Reshaping a minibinder against a nicotinamide-nucleotide amidohydrolase family protein

A surface that mixes nonpolar patches, exposed backbone and positive charges poses a chemical problem: a binder has to shield the greasy parts from water while leaving each polar group either solvated or paired. The site studied here, on a nicotinamide-nucleotide amidohydrolase family protein from Actinomycetota, was such a surface. It combined the start of the chain, helices bearing arginine and lysine among small and nonpolar residues, and a short strand.

The target sequence, which may be one domain of the protein: MPTTAHARLIVEHLKERGETVAVAESLTAGGVGHALTTIPGASSIFLGGVISYTSDVKVNFLGVSQKTIDQYSVVSEEVANEMAAGALAKFGSTWAIATTGIAGPGDYMGIREGTVWIAIKGPISQTLHLQLDSGREGVRTGAISSAIGNFARILSAREKGSSQ

The starting minibinder, 85 residues long: NVLDFLNNKDRWKEPGAIPELFDYIIQDAVDFGFTEENAELFGREYAADLRKIMEAQGKSEEEIEEKLEEFLKELVEKAAEAHNR

The predicted pose of the binder on its target:
């Protein structure tokens, strides 16, 4: 998967606009931040993040509502959106990327293994739902690749619209 | 779209899957506006996944290497052409 190529493009686009990004990661456990920080010069655009692996950390550090977790599940579009909003607020970044999901093995609280929600928030907002059938590590790497690739696509599409 | 294909192994058995996937990846590189250097990295990062798919289809090592070499060459050429316009 083309994670490094996408990450280079992200760093370039964010630098050009003076924009920044922070992360709120769960199942990916810092892999999104790792992919971005592999690129030389990432410190100018990557502010940091929270690895909110547990529900309590999502609530206490990102301000995710316990009511939202109870109503929609910890793996949901709604929780992913609140995680991203929490990272935006906490870091003061232009963009935030949130990941939550079930890497496996096995289901969790009725949610099938390989279920992933990704939220990208900023000047343009998007959520993504994945259902991955690739084992624990494949689910984690697929989630990382999708988050990075789709963020790169948002930034690239915005630049093409601006230059045209 | 490419991610959906790579993460759905049932689609790896479809007869036209590899040529269609090559075309999608090459178009992505063009659409991203990659430099020649970044296009090469983009193509190489896909190569491991593409190998797995071609192995699942029963292709020989010789055919796999030939197809990957052609893919990388075409991807870099088309991305570089689009970038320089």

All structures and binding effects described here were computed, and would need to be confirmed by experiment.

In the starting model, the binder's fourth helix lay along the target's N-terminal segment, presenting N38, L41, F42, E45, Y46 and D49. From the third helix, binder F32 rested among target H6, L9, A152, R153 and S156, while binder D28 and D31 formed salt bridges with target R153 and K160, respectively. The binder's first helix touched target M1, L132 and S146. Each mutant below was made from the current lead, meaning the best binder design up to that point, and was compared with it.

Mutant 1. F34V was predicted to be very harmful. Binder F34 sat in the loop between the third and fourth helices, with its ring against target L9. With valine there, the binder could no longer be placed reliably on the target, so no new contacts could be read. Valine is nonpolar but much shorter, and it probably could not reach across to the leucine.

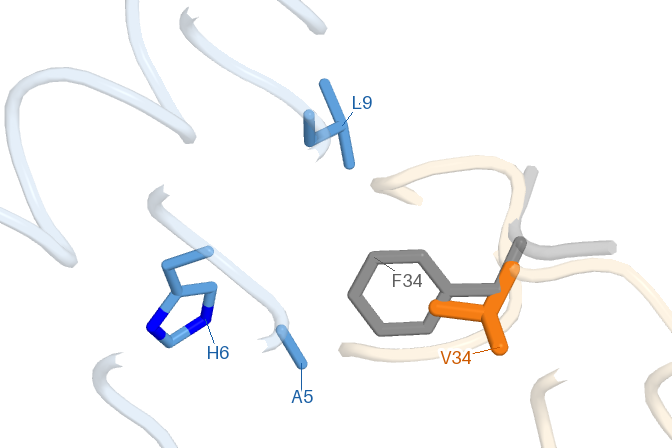
F34V is shown on the earlier design's pose near target A5, H6 and L9, with the old side chain gray, the new one orange and the target residues blue. In every panel, a dashed line is a polar contact in that particular model; some don't hold up in repeat predictions, and the text doesn't count them.

Mutant 2. With F34Y+D49N, the modelled interface deteriorated sharply. Besides the contact of binder F34 with target L9, this pair affected binder D49, which had touched target M1 and hydrogen-bonded to its backbone. Tyrosine adds a hydroxyl that needs a partner, and asparagine removes a charge that may have suited the start of the target chain. Either could have been costly, but the model was too uncertain to show what replaced those contacts.

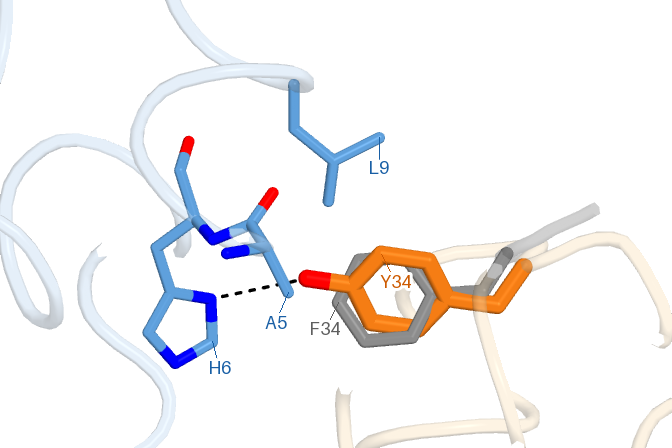
The F34Y change is shown with target A5, H6 and L9.

Mutant 3. The single change L41E was predicted to do considerable harm. In the current lead, binder L41 lay against target T4, A5 and R8, whereas the mutant had no dependable bound arrangement. A nearby arginine can make glutamate look attractive, but arginine also has a nonpolar stem. The likely cost was placing a charge where leucine had covered a largely nonpolar patch.

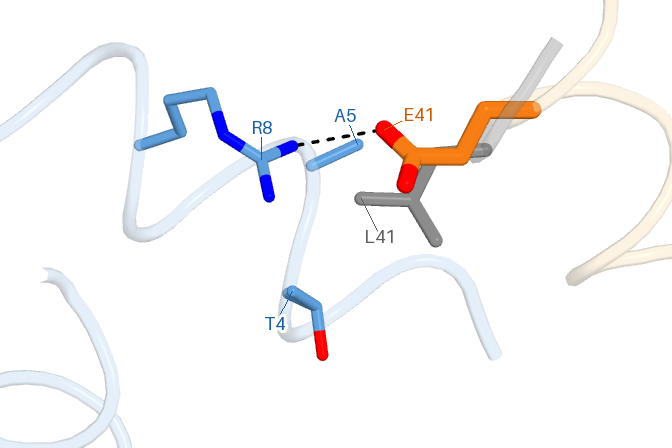
L41E appears beside target T4, A5 and R8.

Mutant 4. K9S+L68I made the modelled interface deteriorate badly. Binder K9, in the second helix, had only grazed target D133, and binder L68, in the fifth, had no lasting contact with the target. Even so, the mutant's position became uncertain. The contacts did not explain this, although serine and isoleucine both favor helices less than the residues they replaced.

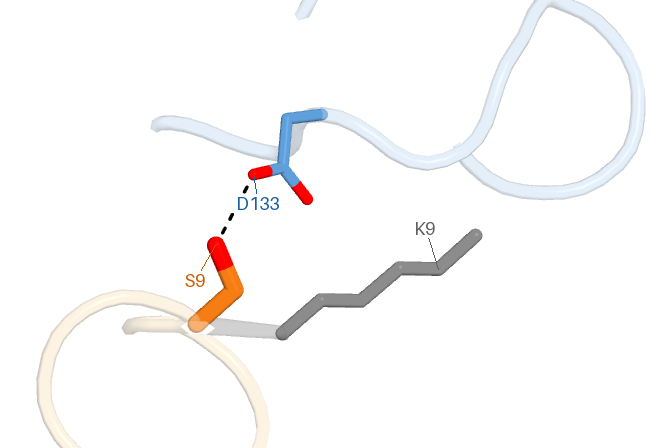
K9S is drawn next to target D133.

Mutant 5. For F34A+Y46R, the prediction was of severe harm. Binder F34 had leaned on target L9 and binder Y46 on target P2, and no credible complex emerged without the two rings. Aromatic faces pair well with leucine and proline. Alanine offers little surface, and arginine brings positive charge to a site that already carries it, so both changes may have contributed.

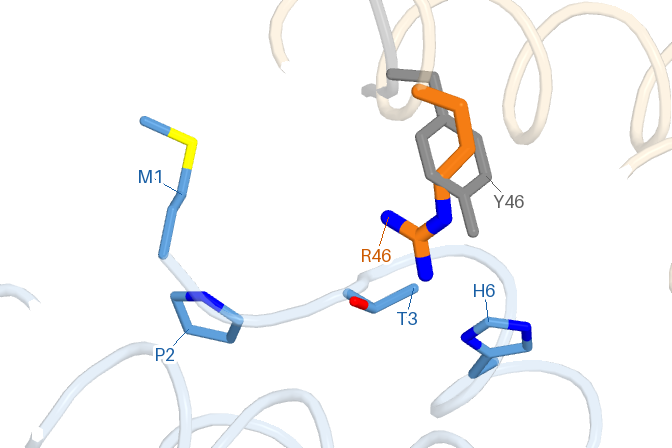
Y46R is shown with target M1, P2, T3 and H6.

Mutant 6. D4E was predicted to be helpful, and this mutant became the current lead. Binder position 4, in the first helix, made no persistent target contact as either aspartate or glutamate, so direct contacts did not account for the gain. Glutamate keeps the charge and is generally more comfortable within a helix, which may have steadied this end of the binder.

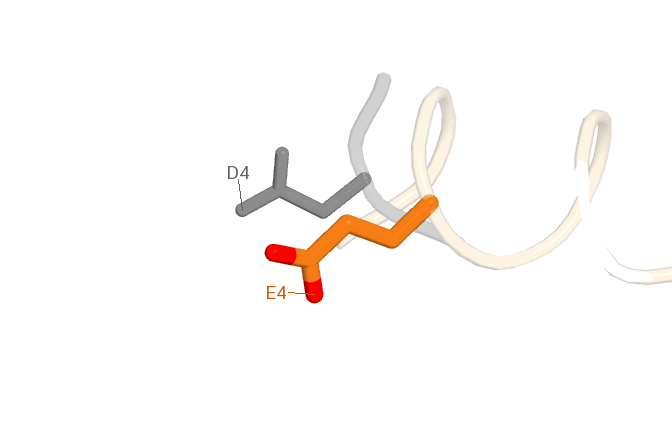
D4E is shown with no target residue near enough to be drawn.

Mutant 7. When L41E+F42E was added to the D4E design, the modelled interface deteriorated greatly. Binder L41 had covered target T4, A5 and R8, and its neighbor F42 had covered target P2, A5 and H6. The mutant gave no trustworthy contacts to compare. Adjacent carboxylates probably stripped too much nonpolar surface from this helix face, but L41E had already been harmful alone, so the result said little about F42E.

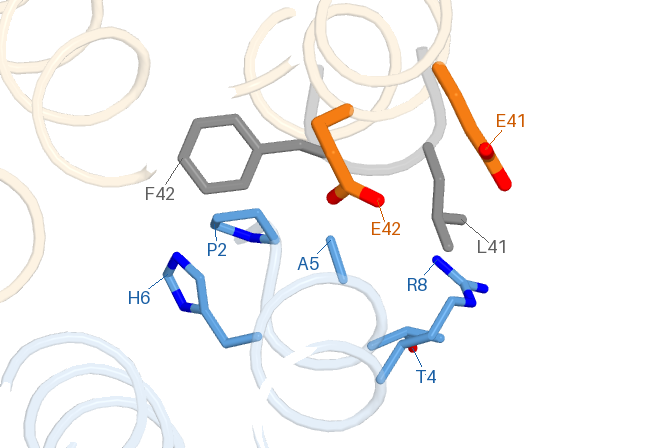
L41E+F42E is shown facing target P2, T4, A5, H6 and R8.

Mutant 8. F42E+I53V was predicted to be strongly harmful. The ring of binder F42 no longer covered target P2, A5 and H6, and the binder's placement became unreliable. Binder I53, farther along the fourth helix, had no regular contact with the target, though shortening it could have loosened the binder's own packing. Losing the ring may have been costly in this particular background, but the two changes could not be separated.

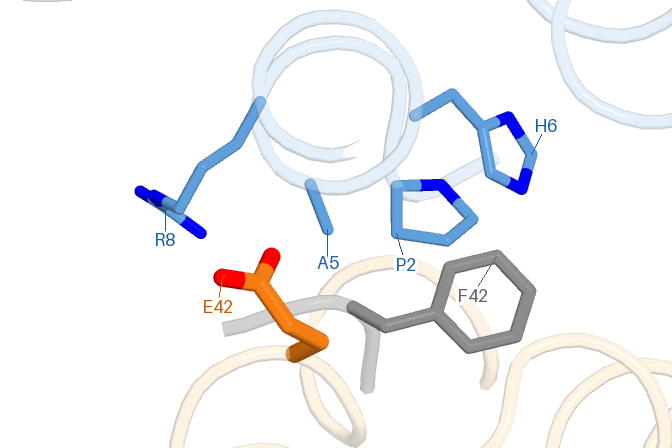
F42E appears with target P2, A5, H6 and R8.

Mutant 9. D31E+N38E brought a large deterioration of the modelled interface. In the current lead, the backbone of binder D31 hydrogen-bonded to target K160, and binder N38 hydrogen-bonded to target R8. Neither bond could be assessed in the poorly defined mutant complex. Negative charge should suit these basic partners, but both changes lengthened a side chain, which suggested a problem of fit at one position or both.

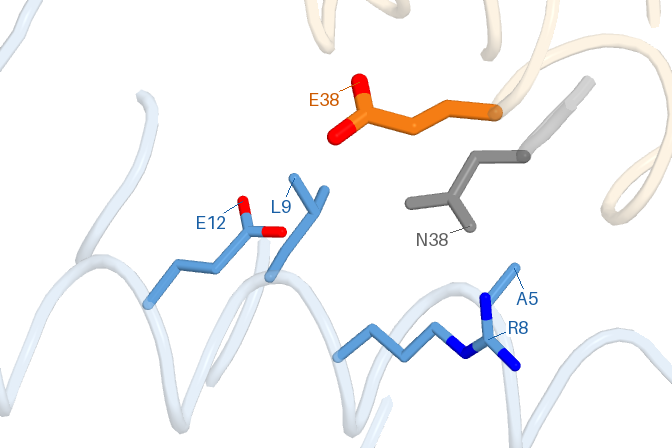
N38E is drawn among target A5, R8, L9 and E12.

Mutant 10. The pair F34V+Y46E was predicted to be highly harmful. Binder F34 touched target A5 as well as L9 in the current lead, and binder Y46 still rested on target P2. The mutant had no well-defined position on the target. F34V had been damaging by itself in the starting design and may have been sufficient here, leaving the cost of glutamate beside the proline unknown.

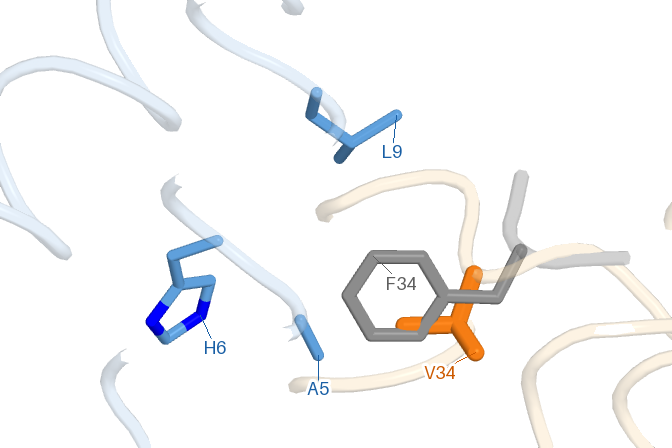
F34V is overlaid on the earlier design's pose, beside target A5, H6 and L9.

Mutant 11. With F42R+Y46F, the modelled interface deteriorated steeply. Binder F42 had contacted target P2, A5 and H6, sharing the proline with binder Y46, and the new residues could not be located with confidence. Y46F keeps the ring and removes only a hydroxyl. F42R was the likelier cause, since it put a long, positive side chain near target H6, although neither change was tested alone.

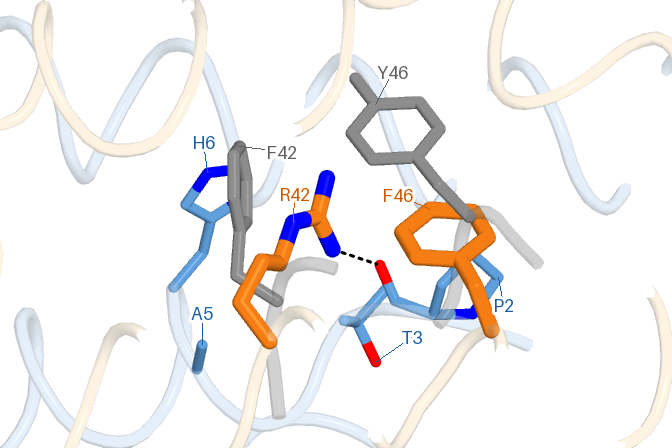
F42R+Y46F is shown against target P2, T3, A5 and H6.

Mutant 12. Combining N38E+L41E was predicted to be very harmful. The changes affected the hydrogen bond from binder N38 to target R8 and the packing of binder L41 against target T4, A5 and R8. No convincing complex resulted, despite the extra acids near the arginine. Loss of the leucine could have explained this, as in mutant 3.

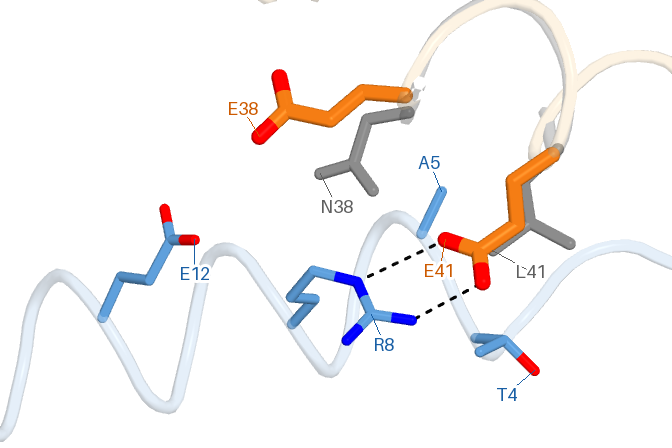
N38E+L41E appears with target T4, A5, R8 and E12.

Mutant 13. D31R+Y46R caused the modelled interface to deteriorate severely. Binder D31 had bonded to target K160 through its backbone, and binder Y46 had covered target P2, but the mutant's contacts were indeterminate. Arginine could in principle keep a backbone bond, yet its charge may have been repelled by target K160 and R153. Removing the ring from the proline was another possible cause.

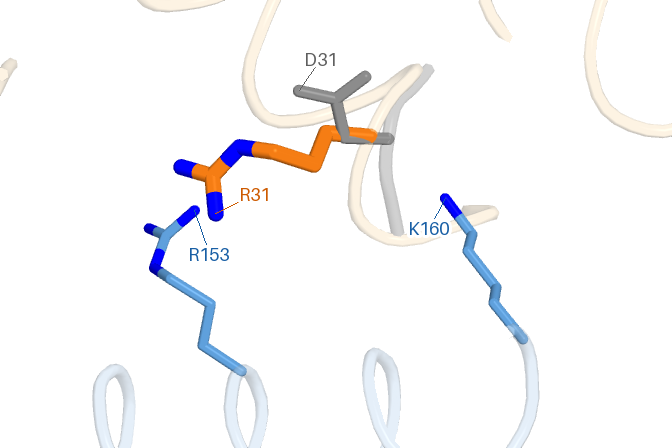
D31R is laid onto the earlier design's pose, near target R153 and K160.

Mutant 14. With D10E+N38D, the modelled interface improved, and both changes joined D4E in the current lead. At binder position 38, the hydrogen bond to target R8 became a salt bridge. Aspartate adds charge while keeping the length of asparagine, which may explain why it fared differently from the longer glutamate in mutants 9 and 12. The gain came despite the loss of a hydrogen bond from binder E45 to the backbone of target A5. Binder position 10, in the second helix, had no stable target contact before or after, so the salt bridge was the more visible explanation, though D10E may have contributed.

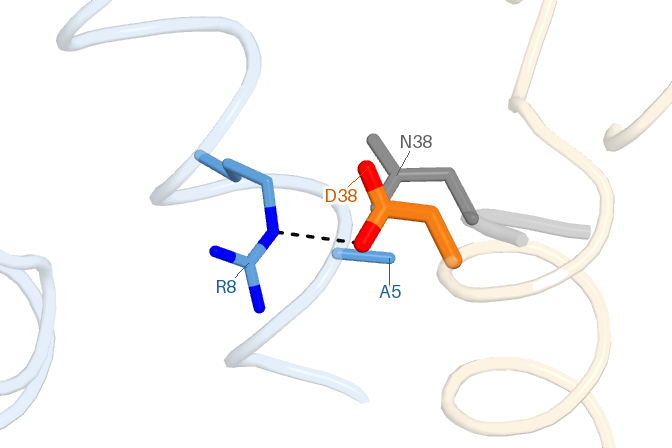
N38D is shown with target A5 and R8.

Mutant 15. L3V+F42E was predicted to be helpful, and both changes were kept. Binder L3 had touched target M1, L130 and L132, whereas the smaller valine stayed on target M1 and met G142 and S146. Nearby, binder E4 gained packing against target L130 and a hydrogen bond to the backbone of target Q131, and binder N7 formed a backbone-to-backbone hydrogen bond with target D133. The first helix may therefore have settled more closely against the target's strand. At binder position 42, the ring had touched target P2 and H6. Glutamate gave up the proline but stayed against the histidine and hydrogen-bonded to it. F42E had also been part of harmful mutants 7 and 8, so its effect may have depended on the surrounding sequence, and neither change could be credited alone.

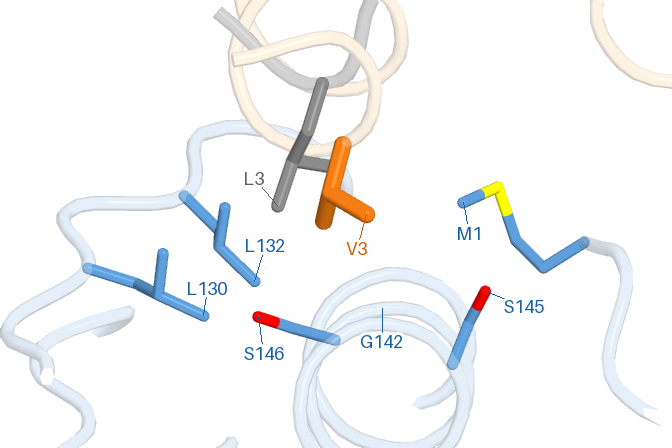
L3V is drawn with target M1, L130, L132, G142, S145 and S146.

Mutant 15 was the best design overall, carrying L3V+D4E+D10E+N38D+F42E. Its interface was modelled with confidence and was predicted to be far better than that of the starting design.

The final sequence: NVVEFLNNKERWKEPGAIPELFDYIIQDAVDFGFTEEDAELEGREYAADLRKIMEAQGKSEEEIEEKLEEFLKELVEKAAEAHNR

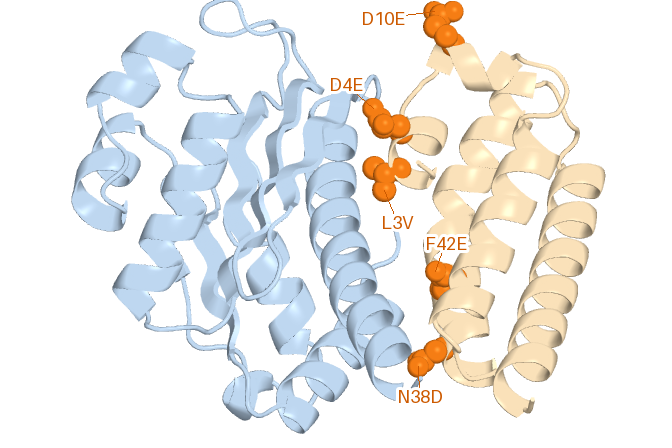
The whole final complex is shown with the target pale blue, the binder pale orange and the side chains that differ from the start as orange spheres.

Taken together, the predictions favored nonpolar cover for the target's N-terminal region. The clearest cases were phenylalanine at binder position 34, against target A5, H6 and L9, and leucine at binder position 41, against target T4. Binder Y46 on target P2 also appeared worth keeping, although it was only ever changed in pairs. Binder F32 between the target helices, D28 paired with target R153, and E45 and D49 bonded to the target's N-terminal backbone all remained in the final interface, but their individual importance was not tested.

Around that packing, the favored design placed acidic side chains where their reach matched a partner: a short aspartate at binder position 38 for target R8, and glutamate at binder position 4 for the backbone of target Q131. It also kept binder D31 near target K160. Glutamate at binder position 42, facing target H6, was favored only alongside a compact valine at binder position 3 and the earlier gains. The predictions argued against shrinking binder F34 or making binder L41 acidic and, less certainly because the evidence came from paired changes, against glutamate at binder position 38 or arginine at binder positions 31, 42 and 46.